Student: The binder, an antibody Fv, covers a surface of helices and loops on a bacterial MIP18 family-like domain-containing protein.

The target is: MSDEDLVYEVLKECYDPEIPLNVVDLGLIYEVKANTDSVDIKMSVTSPACPSGTVIAGDIQKKLTEAGFPTPKVQIVMEPAWSPQRISEAGRKALGI

The starting design is: VH: QVQLQESGPGLVKPSETLSLTCTVSGFPLSYYIWHWVRQAPGKGLEWLGVIYNGGNTEYNTPFTSRLTISVDTSKNQFSLKLSSVTAADTAVYYCARQLGTLFDHWGQGTLVTVSS VL: EIVLTQSPDFQSVTPKEKVTITCRASQSVELSLHWYQQKPDQSPKLLIKHVILLNSGIPSRFSGSGSGTDFTLTINSLEAEDAATYYCQQNRELPVTFGQGTKLEIK

This is the structural model for those sequences.
């Protein structure tokens, strides 16, 4: 059990404001790196025009801080672009698709 | 913030249908995953089933022929129907919200007694 | 179906003592193992999530540990208000299952 595995479990508590699914099952989390004094998270958004990225990043920072992780740093990237193919099997089951 | 409240008849006759409603306040039902759990007097917790935010359901194996979970989004409620009840179905019934894989909010519970 | 077996079923304890409750899963549940506290005539209350993380508002005397199949809930210095029944729960796969419960009473 790694610190990065535990970070992913906490990230499943964080939901997208438009698509009612957690950010891990939605496929928004591209990279997690647990360092000694930070947790670096690289993520995307479902649409470049959507302002949801800052809302999601704030929720991630809050929940990881409350869980006792060092300084969460969330980077929002547009490459590679998110696509529905990134939605997990569990996410598709939850959404009924 | 999120509050769950079970409601329904506290007494049900054997062979009839137990019907309960969970009223959710503070968040739309369509955002989360919702469960029913019961607890017979003096016993442990028993999972009954789940309704996903897309409307699909899954039921614990002993209940697949008797249990129906449904949703009424206009009232922000989800419901449980358990048919052909016996005394073994006497329990406190809880509704619960799933967040990730955990149940972070539970209703207060409602006792249903199956007796003639 | 993943069976969760708790130990002990019951324990009578003195205030300020350290209490350890175990939960063993019949197969790996990874980090999808959570602990709930239930006081008489109340609904369950989430204590520990994902094996080790304290839920918001839970006193630091509670802690969780373990991995895979073997998990432990520890109360480092028991207080009278901790008299309750404790349940472990997995949701790695359906059906969701709970341990049979561990009842703690104060001597």
């Amino acid at each position: 059990m790694s610190d990065e595995d535990l970070v992913y479990e906490v990230l499943k508590e964080c939901y997208d404001p438009e698509i009612p699914l957690n950010v891990v099952d939605l496929g928004l989390i591209y990279e997690v790196k647990a360092n000694t004094d930070s947790v670096d998270i690289k993520m995307s958004v479902t649409s470049p025009a959507c302002p949801s990225g800052t809302v999601i990043a704030g929720d991630i920072q809050k929940k990881l801080t409350e869980a006792g992780f060092p300084t969460p740093k969330v980077q929002i990237v547009m490459e590679p672009a998110w696509s529905p193919q990134r939605i997990s099997e569990a996410g598709r089951k939850a959404l009924g698709i | 913030q999120v509050q769950l409240q079970e409601s329904g008849p506290g007494l049900v006759k054997p062979s009839e249908t137990l019907s309960l409603t969970c009223t959710v306040s503070g968040f739309p039902l369509s955002y989360y995953i919702w469960h029913w759990v019961r607890q017979a007097p003096g016993k442990g917790l028993e999972w009954l089933g789940v309704i996903y935010n897309g409307g699909n359901t899954e039921y614990n194996t002993p209940f697949t022929s008797r249990l129906t979970i449904s949703v009424d989004t206009s009232k922000n409620q989800f419901s449980l129907k358990l048919s052909s009840v016996t005394a073994a179905d006497t329990a406190v019934y809880y509704c619960a919200r799933q967040l990730g894989t955990l149940f972070d909010h539970w209703g207060q519970g409602t006792l249903v007694t199956v007796s003639s | 179906e993943i069976v969760l077996t708790q130990s002990p079923d019951f324990q009578s304890v003195t205030p300020k003592e350290k209490v350890t409750i175990t939960c063993r899963a019949s197969q790996s549940v990874e980090l999808s193992l959570h602990w709930y506290q239930q006081k008489p005539d109340q609904s369950p209350k989430l204590l520990i999530k994902h094996v080790i993380l304290l839920n918001s508002g839970i006193p630091s005397r509670f802690s969780g540990s373990g991995s895979g199949t073997d998990f432990t809930l520890t109360i480092n210095s028991l207080e009278a208000e901790d008299a309750a029944t404790y349940y472990c729960q997995q949701n790695r796969e359906l059906p969701v299952t709970f341990g049979q419960g561990t009842k703690l009473e104060i001597k």

How do they meet?

Tutor: Numbering runs sequentially along each chain, with no antibody scheme, and binder residues are marked VH or VL. VL lies along an acidic target helix bearing L6, E9 and E13. VH covers the target loop from Y15 to P20 and reaches K93 and A94 on another helix. These structures are predicted, and every change in binding is a computer's assessment of them rather than a measurement.

Student: In CDR-H1, VH Y31 rests on target P17 and P20 and hydrogen-bonds to the P17 backbone. What would you expect Y to T at position 31 to do to binding?

Tutor: Weaken it greatly, by prediction. No reliable pose emerges, but threonine may be too short to cover the prolines.

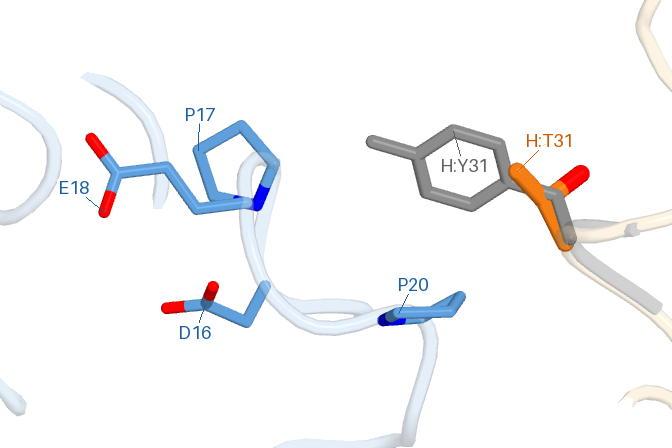
VH Y to T at position 31 is overlaid on the earlier pose, with the old side chain gray, the new one orange and target D16, P17, E18 and P20 blue. Here and below, any dashes link polar atoms that lie close in one sampled model; the text follows the consensus of the predictions, so the two can differ.

Student: VL L31, in CDR-L1, touches target M1, D5, L6 and E9. Is L to A at position 31 tolerated without loss of predicted affinity?

Tutor: No, predicted affinity drops. The variant cannot be placed with confidence, so lost packing against the helix is only a likely cause.

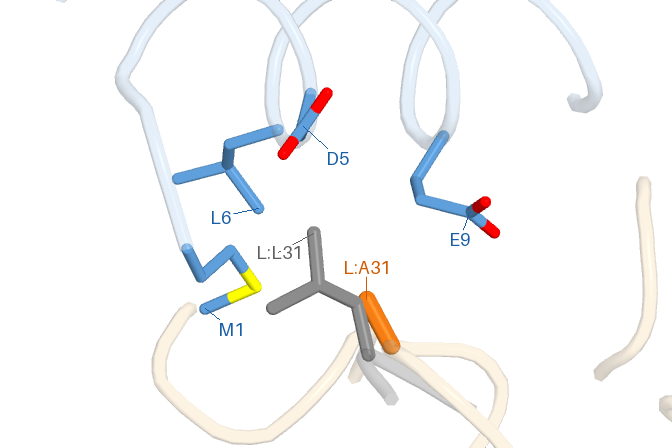
VL L to A at position 31 is shown with target M1, D5, L6 and E9.

Student: VL L53, in CDR-L2, sits against target L6 and A67. How would you categorise L to M at position 53?

Tutor: As strongly affinity-reducing in the model. The pose is uncertain, though flexible methionine may fit this hydrophobic patch less snugly than branched leucine.

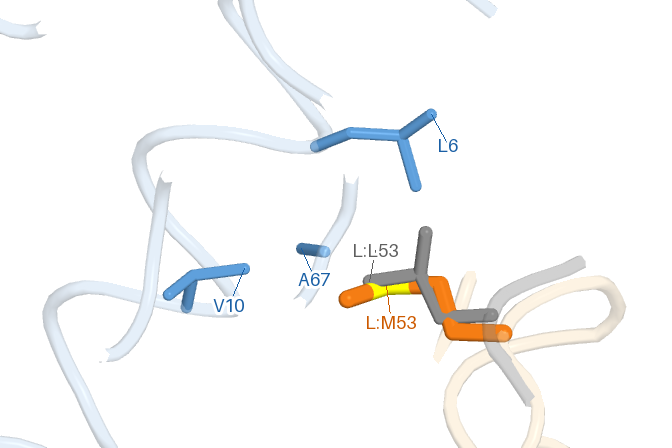
VL L to M at position 53 is shown with target L6, V10 and A67.

Student: VH Y32 contacts target Y15, while VH N56, in CDR-H2, grazes target K93 and G96. Do Y to G at position 32 and N to D at position 56 undermine the design?

Tutor: Yes, predicted binding is far worse, with no dependable pose. Glycine presumably leaves Y15 uncovered, but either edit could be responsible.

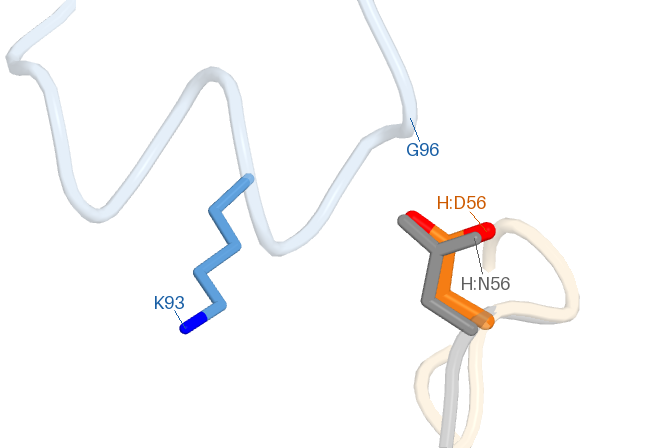
VH N to D at position 56 is shown with target K93 and G96.

Student: VH E58 forms a salt bridge with target K93, and VH L99, in CDR-H3, lies on target E13 and Y15. Is complex formation favoured by E to F at position 58 with L to S at position 99?

Tutor: It is computed to be heavily disfavoured. The pose is unresolved. Losing the charge, the hydrophobic side chain or both could explain it.

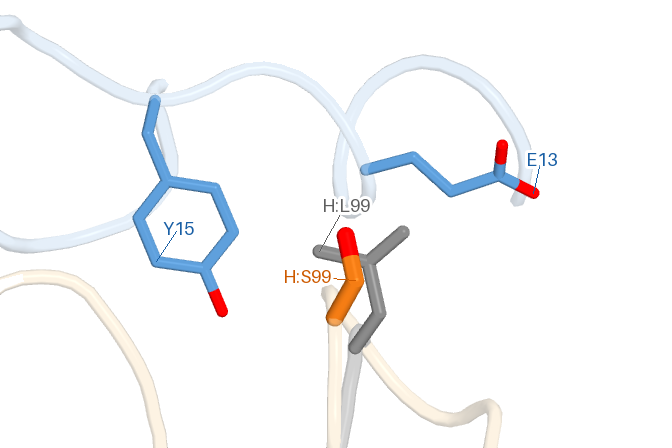
VH L to S at position 99 is shown with target E13 and Y15.

Student: Back at VH Y31, on target P17 and P20, what do you expect from Y to K at position 31?

Tutor: Much weaker predicted binding, so the starting design stays. Without a trustworthy pose, I can only infer that this version of the interface leans on the tyrosine.

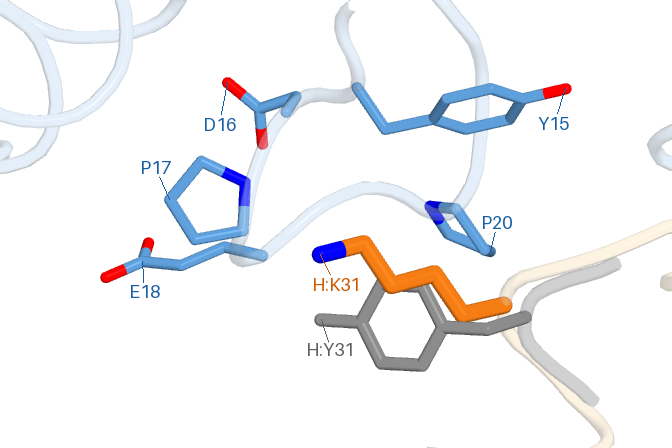
VH Y to K at position 31 is shown with target Y15, P17 and P20.

Student: VL I52, in CDR-L2, touches target L6. Is I to R at position 52 tolerated?

Tutor: Yes, and predicted affinity even rises greatly, making this the best design so far. Arginine keeps the L6 contact and adds a salt bridge to target D3, while VL L53 gains target F69. Its long stem probably replaces the isoleucine packing while its charge complements the acidic helix.

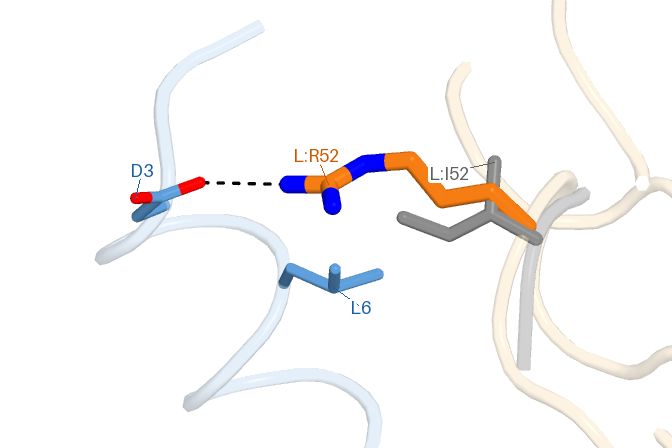
VL I to R at position 52 is shown with target D3 and L6.

Student: With VL R52 carried forward, VH Y31 still meets target P17 and P20. How would you categorise Y to K at position 31 now?

Tutor: As roughly affinity-neutral in the model, and it is not kept. Lysine gives up P17 and lies against target Y15 and P20, while VH N53 gains a backbone hydrogen bond with target A94. Perhaps the VL salt bridge makes the tyrosine dispensable.

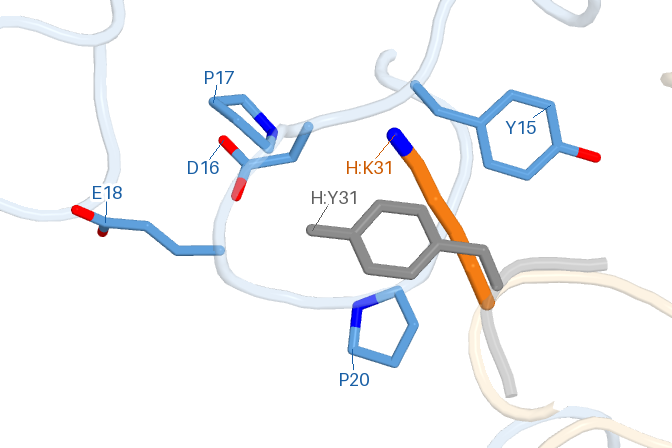
VH Y to K at position 31 appears beside target Y15, P17 and P20.

Student: VL L31 still touches target M1, D5, L6 and E9. Does L to A at position 31 undermine the best design so far?

Tutor: No, predicted binding keeps pace, though leucine stays. Alanine retains only E9, and VL V51 picks up M1. Here too, VL R52 may cushion a previously costly loss.

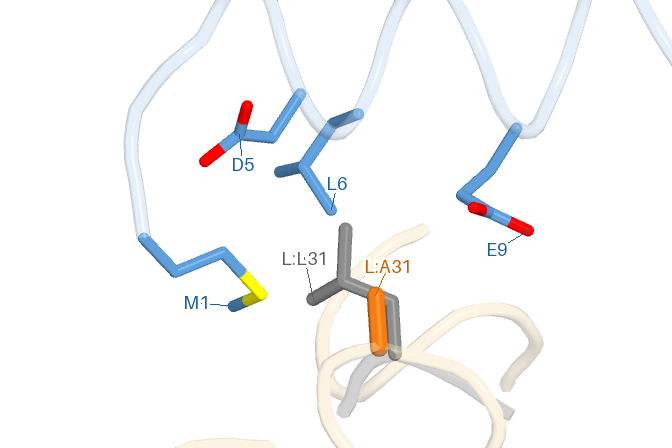
VL L to A at position 31 appears beside target M1, D5, L6 and E9.

Student: VH Y31 covers target P17 and P20, and VH N56 skims target K93 and G96. Do Y to M at position 31 and N to L at position 56 favour or disfavour the complex?

Tutor: They favour it in the prediction, and both are carried forward. Methionine rests on P20 without the hydrogen bond to P17, leucine packs against K93, and VL L53 loses target F69. Leucine may suit the hydrocarbon stem of K93, but neither edit can be credited alone.

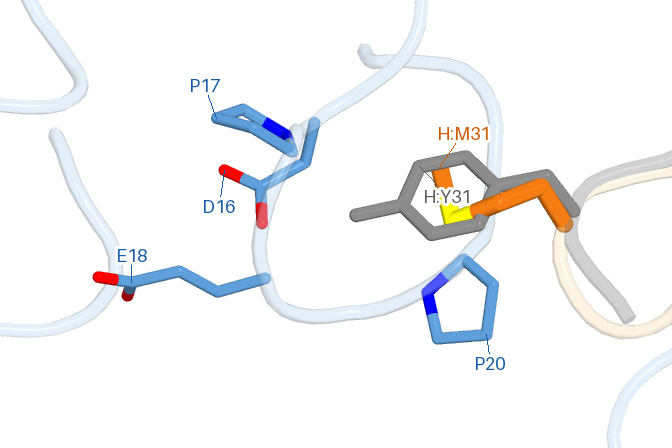
VH Y to M at position 31 is shown with target D16, P17, E18 and P20.

Student: VH N53, in CDR-H2, hydrogen-bonds to the target P20 backbone and touches A94. What should N to Y at position 53 do to binding?

Tutor: It is expected to weaken it. Tyrosine keeps that bond and contacts target P20, L21, A94 and L95. VL L53 regains target F69, but VH Y52 loses target K93. The bulky ring may shift its own loop, offsetting the added contacts.

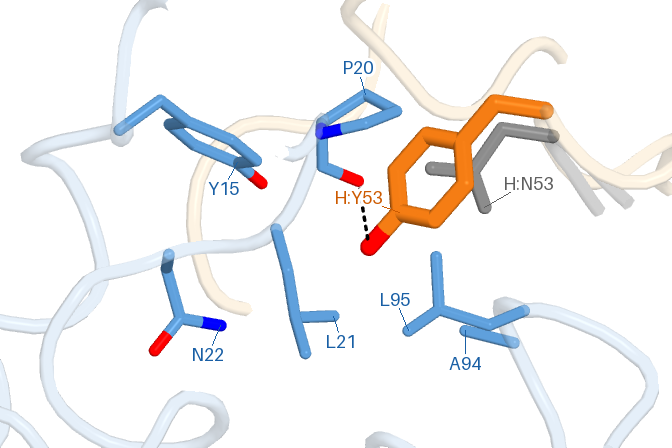
VH N to Y at position 53 is shown with target P20, L21, A94 and L95.

Student: VH Y32 leans on target Y15. Is Y to K at position 32 tolerated?

Tutor: Yes, with predicted affinity about unchanged, so tyrosine stays. Lysine also reaches Y15, and its long stem can plausibly lie along the ring.

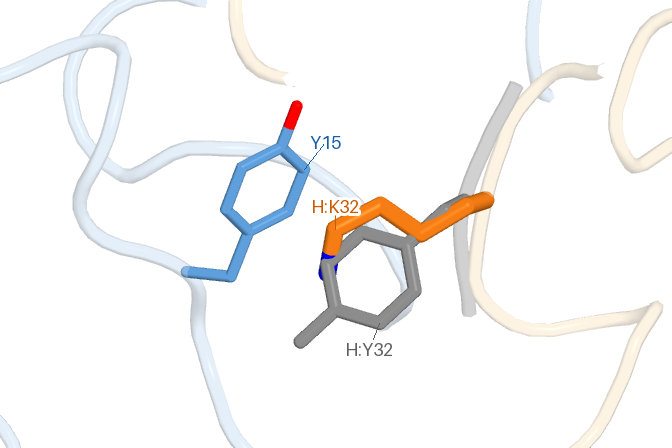
VH Y to K at position 32 is shown with target Y15.

Student: VH N53 still bonds to the target P20 backbone and touches A94. How would you categorise N to P at position 53?

Tutor: As affinity-enhancing in the model, and it joins the best design so far. Proline loses the hydrogen bond but nestles against P20 and A94. VH M31 gains target E18, VH G100 a backbone hydrogen bond with target K12, and VL H50 a hydrogen bond to the target E9 backbone. A compact, rigid residue may help the whole Fv settle.

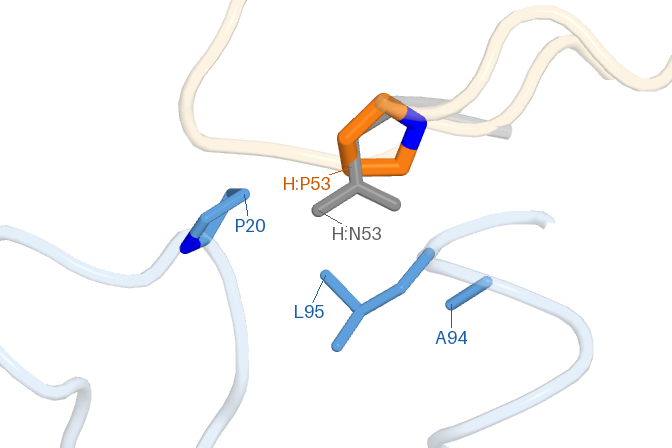
VH N to P at position 53 is shown with target P20, A94 and L95.

Student: VH M31 now touches target P17, E18 and P20, and VH Y32 touches Y15. Do M to G at position 31 and Y to V at position 32 undermine that design?

Tutor: Yes, predicted binding falls sharply. Valine still meets Y15, but glycine only brushes target Y15, P20 and L21. VH P53 loses P20, VH E58 its packing against target K93, and VH G100 its hydrogen bond to Y15. A smaller CDR-H1 surface probably unsettles VH, though the edits cannot be separated.

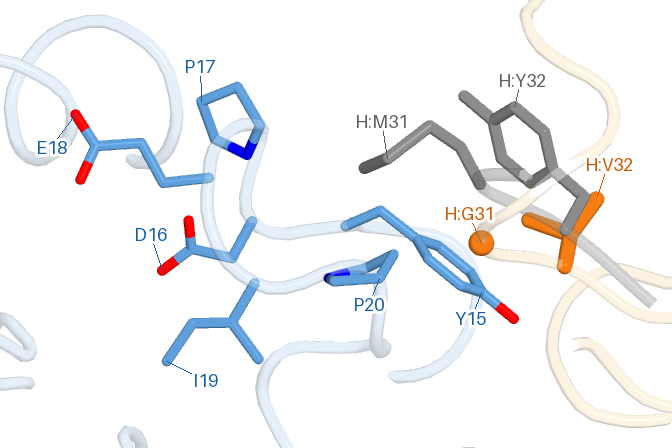
VH M to G at position 31 and Y to V at position 32 are shown with target Y15 through P20.

Student: With VH Y32 against target Y15, is the complex favoured or disfavoured by Y to L at position 32 alone?

Tutor: Disfavoured, according to the prediction. Leucine still touches Y15, but VH G100 loses its backbone bond with target K12. Since lysine is tolerated in an earlier design, reach may matter more than aromaticity.

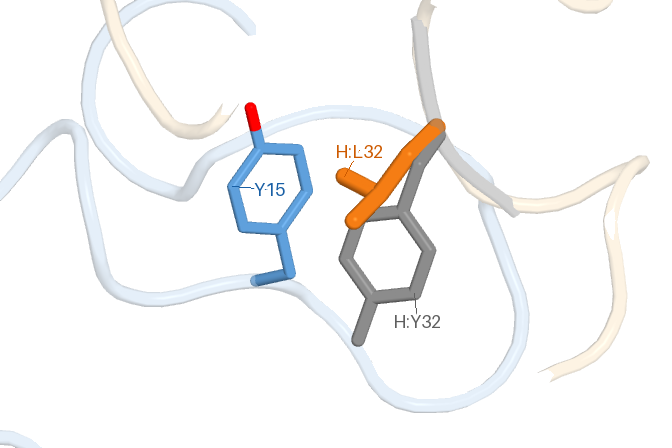
VH Y to L at position 32 is shown with target Y15.

Student: VH P53 sits against target P20 and A94. What would you expect from P to L at position 53?

Tutor: Weaker modelled binding. Leucine touches A94 and forms a backbone hydrogen bond with it, but leaves P20. VH M31 loses target E18, and VH G100 its bonds to target K12 and Y15. This suggests that proline contributes shape more than hydrophobicity.

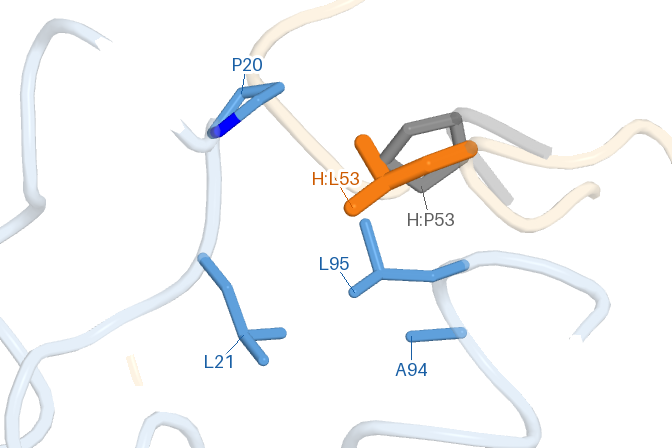
VH P to L at position 53 is shown with target P20, L21, A94 and L95.

Student: VL L53 now lies against target L6 and F69. Is L to T at position 53 tolerated?

Tutor: No, much predicted affinity is lost. Threonine touches target A67 instead. VL H50 gains L6, but VH M31, VH L102 and VL E30 lose target E18, E13 and M1, respectively. A small polar residue probably fills this patch poorly, shifting both chains.

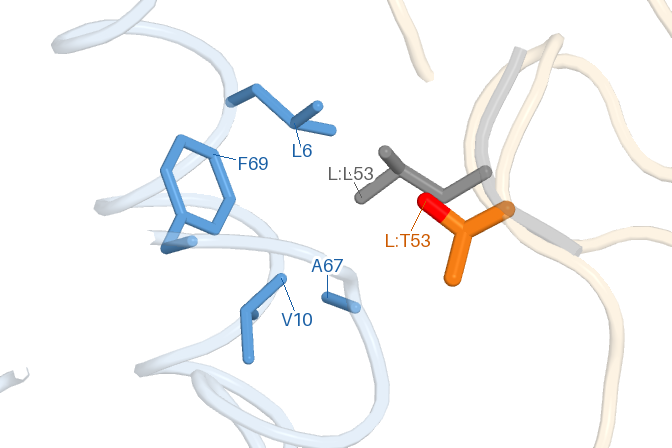
VL L to T at position 53 is shown with target L6, V10, A67 and F69.

Student: Which design is best overall?

Tutor: The one combining VL R52 with VH M31, L56 and P53. Its interface is confidently modelled, and its predicted binding is far better than that of the start.

Its sequence is: VH: QVQLQESGPGLVKPSETLSLTCTVSGFPLSMYIWHWVRQAPGKGLEWLGVIYPGGLTEYNTPFTSRLTISVDTSKNQFSLKLSSVTAADTAVYYCARQLGTLFDHWGQGTLVTVSS VL: EIVLTQSPDFQSVTPKEKVTITCRASQSVELSLHWYQQKPDQSPKLLIKHVRLLNSGIPSRFSGSGSGTDFTLTINSLEAEDAATYYCQQNRELPVTFGQGTKLEIK

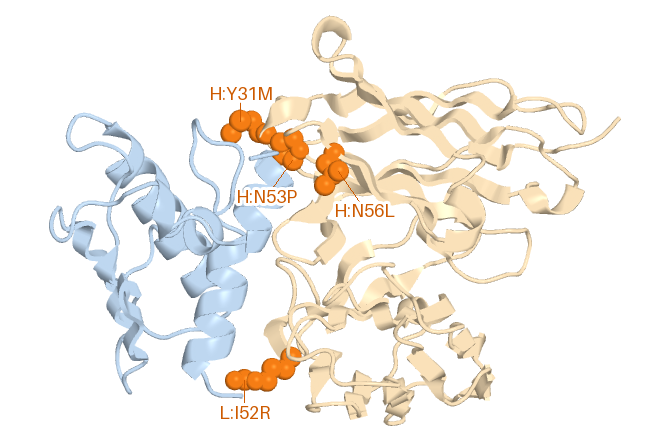
The whole final complex shows the target in pale blue and the binder in pale orange, with side chains that differ from the start as orange spheres.

Student: So what does this target want from a binder?

Tutor: Along the acidic helix, the predictions favour positive charge beside hydrophobic packing. VL R52 pairs with target D3, VL K49 pairs with E13, and VL L53 covers L6 and F69. VL K49 is never varied, so its role rests on the modelled structure alone.

On VH, they favour compact proline at position 53 between target P20 and A94, and a long side chain at position 32 against Y15. VH M31 on the target loop and VH L56 on K93 are favoured as a pair. VH E58 and L99 seem worth keeping, though they are only changed together.

The predictions argue against methionine or threonine at VL 53, tyrosine or leucine at VH 53, leucine at VH 32, and shrinking VH 31 and 32 together. Lysine at VH 31 and alanine at VL 31 are tolerated only with VL R52 present, so the predicted cost of an edit depends on the rest of the interface.